The target was a putative quinol monooxygenase from Pseudomonas putida. The site on it spanned a helical stretch, neighbouring strands and the loops between them, and the binder was a 112-residue nanobody.

Target sequence: MHTPATSTVEVTLCTGQCARILPHLHAIAQHARSVSGCIDCTVLQSSADPDVWVISSRWRSESALLHYFEHAPESVFSQLLDSGAIGSLSFTRFVPVEPPSPLQTLPQRCHP

Starting nanobody: EVQLVESGGGLVQAGGSLRLSCVASGITLKTNLLAWYRQPPGNERDWVATIIRSRTLYADSVKGRFTVSRDNAKNTLYLQMNSLEPEDTATYYCWDMRSNIWGQGTLVTVSS

This is the structural model for those sequences.
């Protein structure tokens, strides 16, 4: 039994690039959804800043996530990565947190 | 024990250069995705540069001045910083996607 894994890729686009780049973000997400081990992959736009986009992907395991990032075909990413439209790029990985049971006490402390 | 250790930070005059190193132990830096981030004093962590497969990508604020590179034989990620400006003052961190590990950071102070 493997722990599901989530990753986000936050892309801040240079001003005016959204219409040109959005099809490539969707193509990346569509390819990820076709890969064995992908639960889903979604393209999100920030409600506060229209140039900020997130590709959020969920995977059946950490190894599925890593395998995808290490082996996905170059053609899937090249239109975005070679576009000159990326102002910033940030990768984050997450693990799931189980919700508290209705019969249990408060969630675990979020103390660092 | 898996660790990433940054070094090479220090005090430098504006216009100067520094080379940062990030040495991995307990793992081999074989991944297709390695990154540098920086956290200016009192601010959030910002993306600086990424090696992704055969590509290097840079934040607009550092393009042309910073170069990221990797030496697999030495298990080391580098950041060459030229034409440093006071705005580059920050703690610099390296990050490895495969291990999802951050280094402890190395402080760079650029004086005017």

Residues are numbered sequentially along each chain, not by an antibody scheme. Every structure and binding outcome here is a computed prediction, and none comes from an assay.

At the start, the nanobody's CDR2 loop lay against the target's Glu74, Leu81 and Asp82, while CDR3 reached Phe69, Phe91 and Arg93. CDR1 and the framework added further contacts. Each design was made from the best one so far, the current lead, and compared with it.

## Design 1: W95S

W95S was likely a setback for predicted binding. In CDR3, Trp95 had rested against the target's Phe91, whereas serine made no lasting contact. The binder's Met97 picked up Phe91 but lost the target's Phe69, suggesting that a large side chain at 95 helped seat the loop.

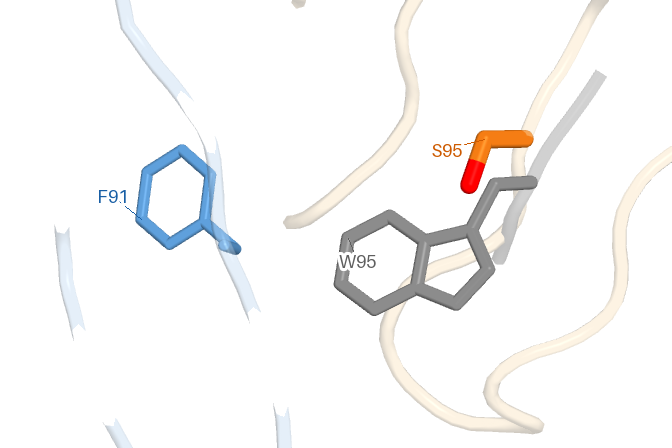
W95S beside the target's Phe91, with the old side chain in gray, the new one in orange and target residues in blue. Throughout, dashed lines are the polar contacts of just the one model drawn; some don't hold up in repeat predictions, and the text doesn't count them.

## Design 2: N100D

The N100D variant seemed, in the prediction, to bind more strongly, and it became the current lead. Both side chains at this CDR3 position lay against the target's Arg93, so the contacts alone did not explain the gain. A negative charge near that arginine plausibly helped, although no salt bridge appeared.

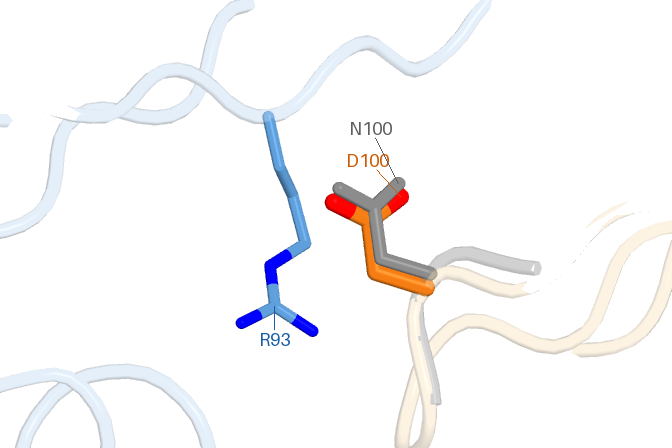
N100D beside the target's Arg93.

## Design 3: N32R+R53K

For N32R+R53K, the computed verdict was strongly destabilizing for binding. Asn32 in CDR1 had hydrogen-bonded to the backbone of the target's Glu70. Arg53 in CDR2 had bonded to the backbone of the target's Phe69 and Ala72 and paired with Glu74. The variant could not be placed reliably, and neither substitution could be blamed alone.

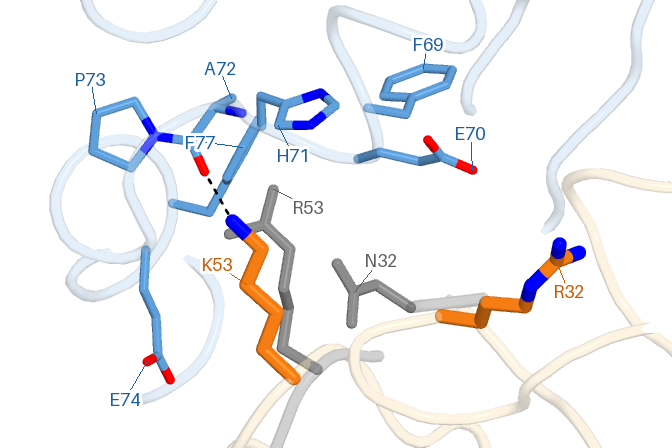
N32R+R53K with the target's Phe69, Glu70, Ala72 and Glu74.

## Design 4: I52Y+M97F

I52Y+M97F was a predicted improvement and became the current lead. In CDR2, Ile52 had touched only the target's Leu81; tyrosine added Phe77 and a hydrogen bond to the Phe69 backbone. In CDR3, Phe97 kept methionine's contacts with the target's Phe69 and Arg93 and added Leu65, Leu66 and Phe91. Both rings probably covered hydrophobic surface more fully, though their shares of the gain could not be separated.

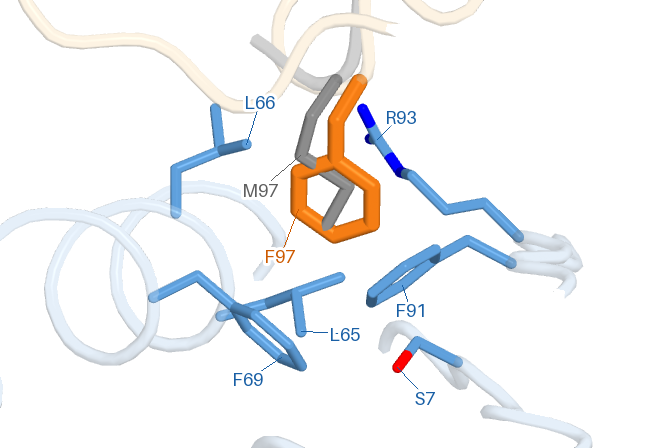
M97F with the target's Leu65, Leu66, Phe69, Phe91 and Arg93.

## Design 5: L33W

The L33W variant was expected to bind more strongly, and it took over as the current lead. Leu33 in CDR1 had reached only the target's Phe91. Tryptophan also met Phe69, Phe77 and Leu81, and hydrogen-bonded to the Phe69 backbone, which the binder's Tyr52 and Arg53 released. Its broad ring and NH donor appeared well suited to an oily patch with exposed backbone.

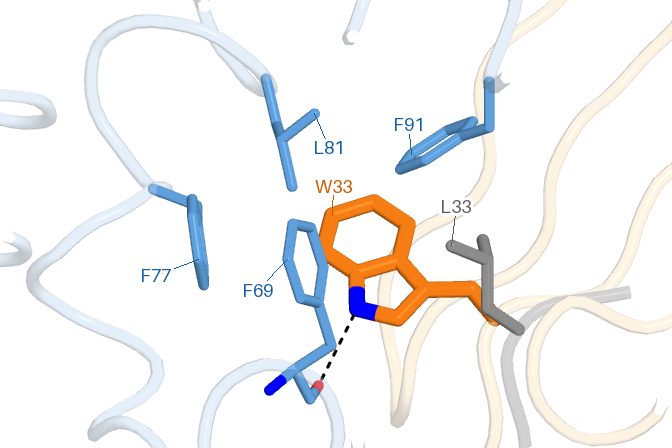
L33W with the target's Phe69, Phe77, Leu81 and Phe91.

## Design 6: F97V

F97V was computed to destabilize binding badly. Valine kept the backbone hydrogen bond to the target's Arg93 and still touched Phe69 and Phe91, but no longer packed against Leu65, Leu66 or Arg93. Being hydrophobic was apparently not enough here without the reach.

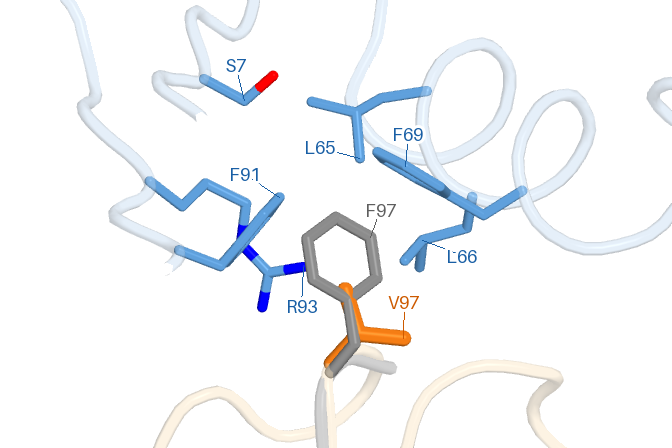
F97V with the target's Leu65, Leu66, Phe69, Phe91 and Arg93.

## Design 7: Y58H

Y58H was likely a wash for predicted binding, so the current lead stayed. Tyr58 in CDR2 had only grazed the target's Ile86, and histidine had no consistent partner. There was probably little to lose at this edge of the interface.

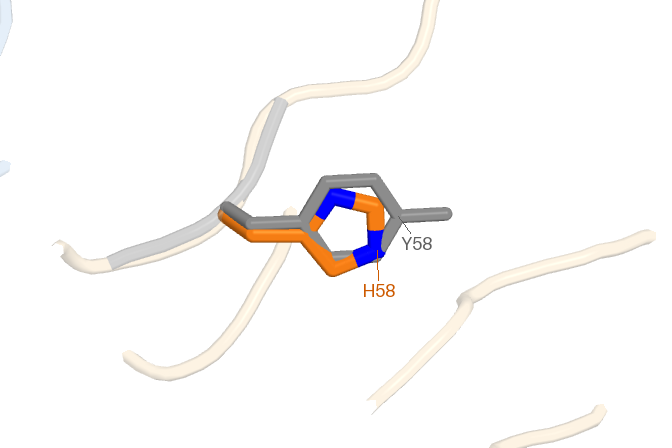
Y58H, with no target residue close enough to be drawn.

## Design 8: Y52E

The Y52E variant seemed to bind far more weakly in the model. Tyrosine had lain against the target's Glu74, Phe77 and Leu81, while glutamate merely brushed Leu81. Besides losing that packing, the substitution put a negative charge near hydrophobic residues and the acidic Glu74, probably a poor match for both.

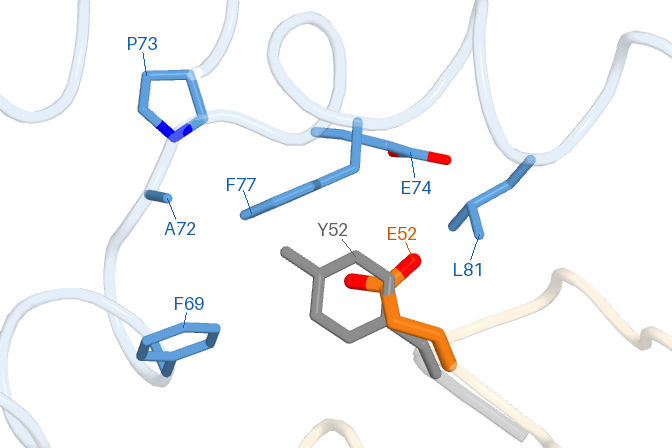
Y52E with the target's Glu74, Phe77 and Leu81.

## Design 9: L57Q

L57Q came out neutral for predicted binding and was not kept. Leu57 in CDR2 had touched the target's Leu81 and Ile86, and glutamine retained only Leu81. As with Y58H, contact with Ile86 looked dispensable.

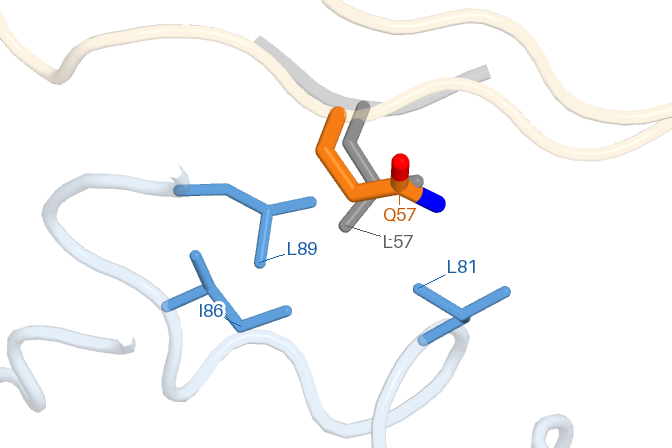
L57Q with the target's Leu81, Ile86 and Leu89.

## Design 10: Y52G

Y52G was predicted to be a major setback. It removed the ring that had covered the target's Glu74, Phe77 and Leu81, and no dependable binding arrangement emerged. Since glycine brought no charge, lost bulk or a looser CDR2 loop was the likelier cause.

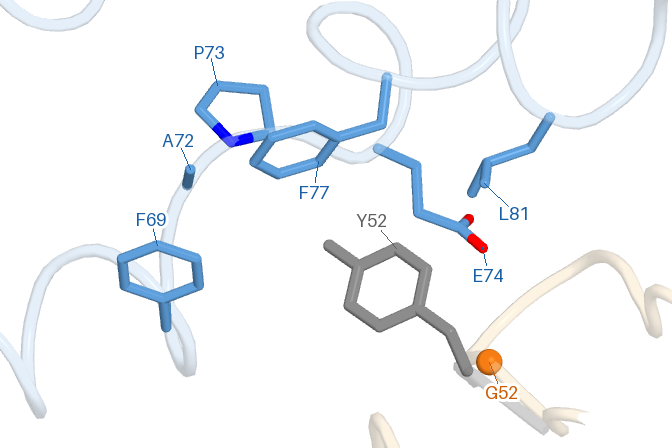
Y52G laid onto the earlier design's pose, with the target's Glu74, Phe77 and Leu81.

## Design 11: R55Q

The R55Q variant was expected to bind less strongly than the current lead. Arg55 in CDR2 had formed salt bridges with the target's Glu74 and Asp82 while lying across Ser78 and Leu81. Glutamine stayed against Glu74, Ser78 and Leu81 and hydrogen-bonded to Asp82. It may have been a poor stand-in for either arginine's charge or its nonpolar stem.

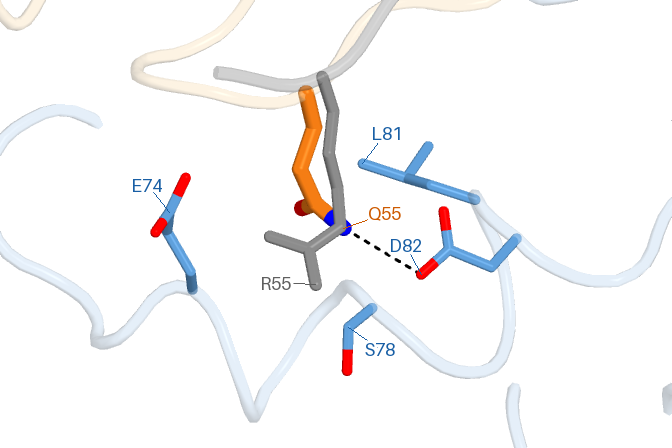
R55Q with the target's Glu74, Ser78, Leu81 and Asp82.

## Design 12: D100Y

The computed verdict on D100Y was destabilizing for binding. Tyrosine kept aspartate's contact with the target's Arg93 and even added Thr92. Together with the earlier asparagine, this suggested that negative charge mattered more here than extra surface.

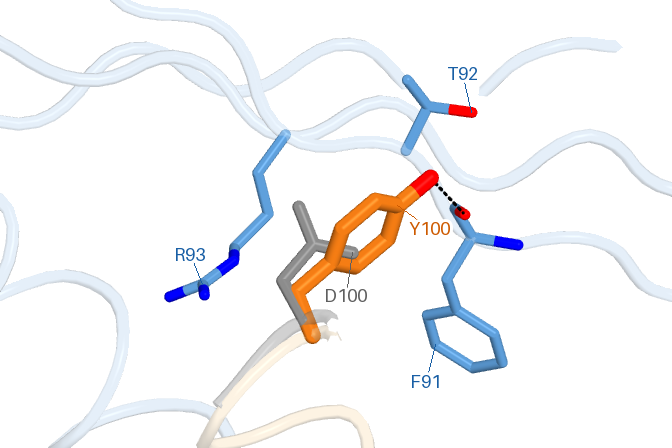
D100Y with the target's Phe91, Thr92 and Arg93.

## Design 13: R98I

R98I made little predicted difference, and the current lead stood. Arg98 in CDR3 had touched the target's Leu66 and formed a salt bridge with Glu70. Isoleucine lost both, but still rested on Glu70 and kept the backbone hydrogen bond to Arg93. The binder's Trp33 also let go of the target's Phe69. The salt bridge seemed optional, perhaps because water competes well for exposed charges.

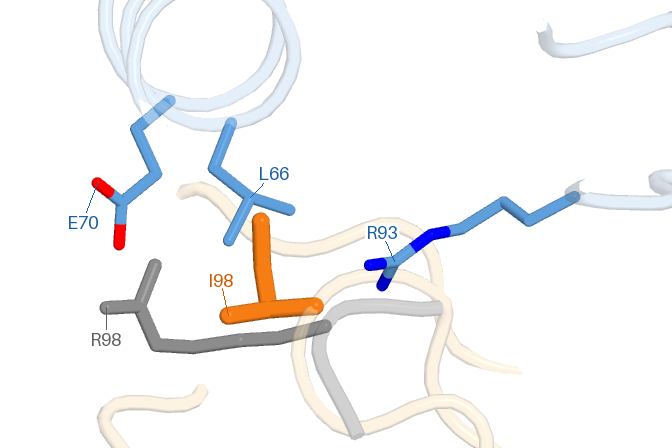
R98I with the target's Leu66, Glu70 and Arg93.

## Design 14: Y52F

The Y52F variant was modelled as binding about as strongly as the current lead and was not adopted. Phenylalanine held the target's Phe77 and Leu81 but not Glu74. Nearby, the binder's Trp33 lost some contacts, while its Arg53 and Asp100 gained salt bridges. The ring, more than the hydroxyl, appeared to be what counted at 52.

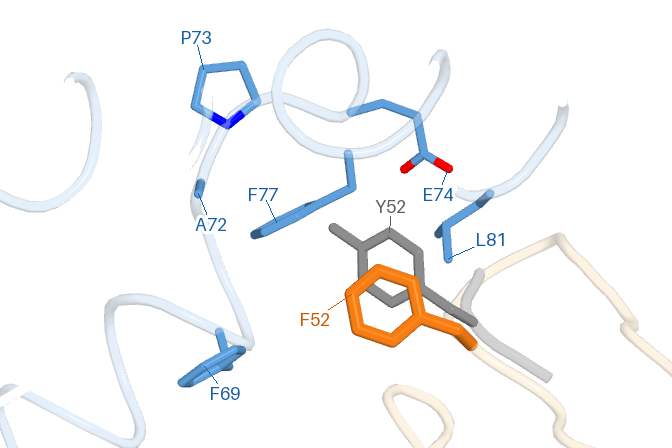
Y52F with the target's Glu74, Phe77 and Leu81.

## Design 15: W33T

W33T was computed to be severely destabilizing for binding. Tryptophan had spanned the target's Phe69, Phe77, Leu81 and Phe91, and threonine kept no stable contact at all. The small side chain presumably left the middle of the hydrophobic patch unfilled.

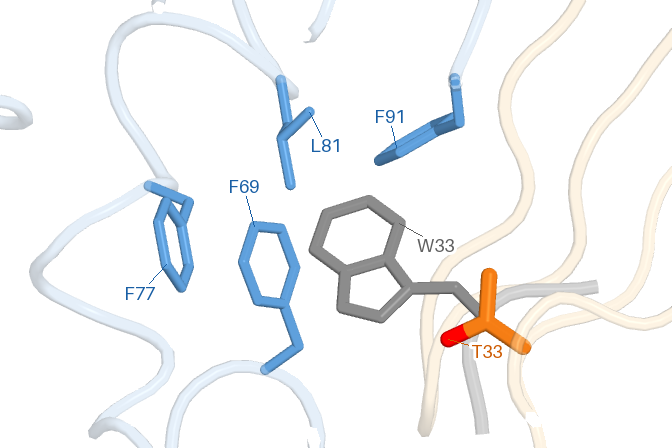
W33T with the target's Phe69, Phe77, Leu81 and Phe91.

## Design 16: Y52H+F97N

Y52H+F97N was likely a large setback for predicted binding. His52 only skimmed the target's Phe77, and Asn97 lost all of phenylalanine's packing, keeping just the backbone hydrogen bond to the target's Arg93. Smaller, more polar side chains probably suited this oily surface poorly, though the damage could not be divided between them.

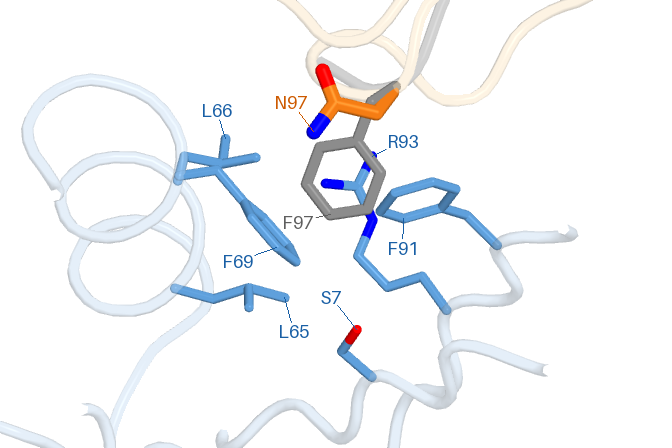
F97N with the target's Leu65, Leu66, Phe69, Phe91 and Arg93.

## Design 17: W33Q

The W33Q variant was expected to bind far less strongly. Of tryptophan's partners on the target, glutamine retained only Phe91. The binder's Tyr52 took back the hydrogen bond to the target's Phe69 backbone without rescuing the design, which pointed to the ring's packing as tryptophan's main contribution.

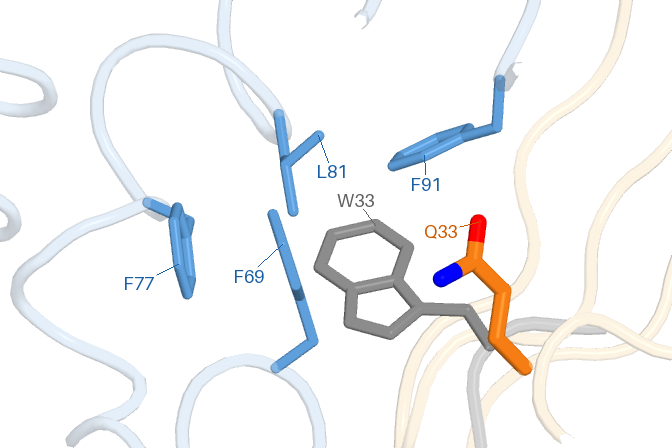
W33Q with the target's Phe69, Phe77, Leu81 and Phe91.

## Design 18: R98P

R98P was predicted to destabilize binding. Proline touched the target's Leu66 and Phe69 and kept the backbone hydrogen bond to Arg93, but left Glu70 entirely. Isoleucine had given up the same salt bridge harmlessly, so the cost more plausibly came from lost packing on Glu70 or from proline's constraint on CDR3.

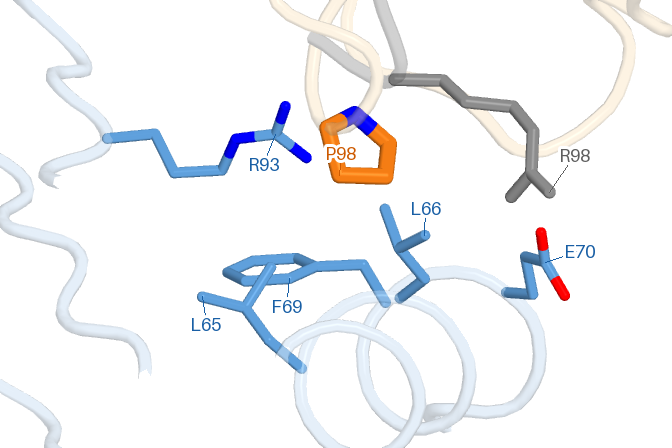
R98P with the target's Leu66, Phe69, Glu70 and Arg93.

## Design 19: R55I

R55I was a wash in the prediction, leaving the current lead in place. Isoleucine gave up the salt bridges to the target's Glu74 and Asp82 but packed against Glu74, Ser78 and Leu81. Since glutamine had fared worse with similar packing partners, nonpolar bulk may have compensated for the missing charge in a way that an amide could not.

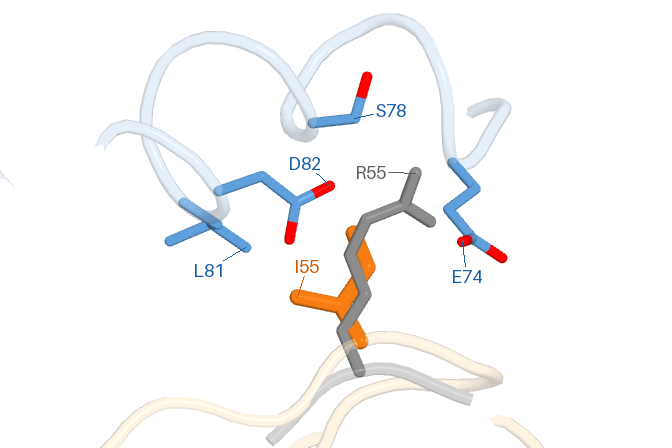
R55I with the target's Glu74, Ser78, Leu81 and Asp82.

## What this target wants

The best overall was design 5, carrying L33W+I52Y+M97F+N100D. It was predicted to bind far better than the starting nanobody, with a confidently modelled interface.

Final nanobody: EVQLVESGGGLVQAGGSLRLSCVASGITLKTNWLAWYRQPPGNERDWVATIYRSRTLYADSVKGRFTVSRDNAKNTLYLQMNSLEPEDTATYYCWDFRSDIWGQGTLVTVSS

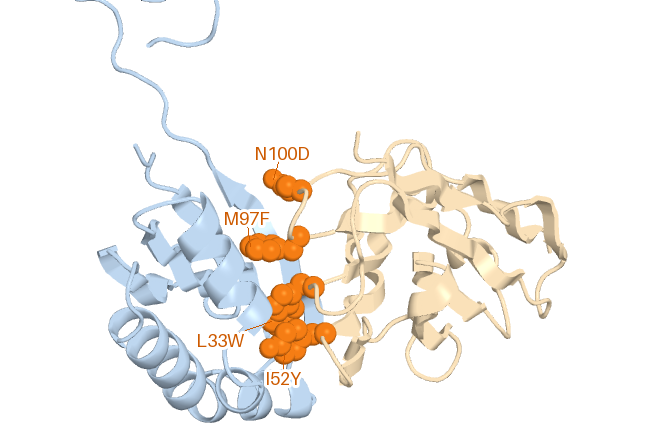
The whole final complex, with the target in pale blue, the binder in pale orange and the side chains that differ from the start as orange spheres.

Above all, the predictions favored large aromatic side chains over the target's hydrophobic patch of Leu65, Leu66, Phe69, Phe77, Leu81 and Phe91. On the binder, that meant tryptophan at 33, tyrosine or phenylalanine at 52 and phenylalanine at 97, supported by tryptophan at 95.

Around that core, they favored aspartate at binder position 100, beside the target's Arg93. Binder positions 55 and 98 accepted either arginine or isoleucine, so their salt bridges appeared replaceable, and 57 and 58 tolerated the polar substitutions tried. Asn32 and Arg53 looked safest left alone, though they were only changed together.

The predictions argued against glutamine at 55, proline at 98, tyrosine at 100 and serine at 95, and most strongly against trading the rings at 33, 52 and 97 for small, polar or acidic side chains.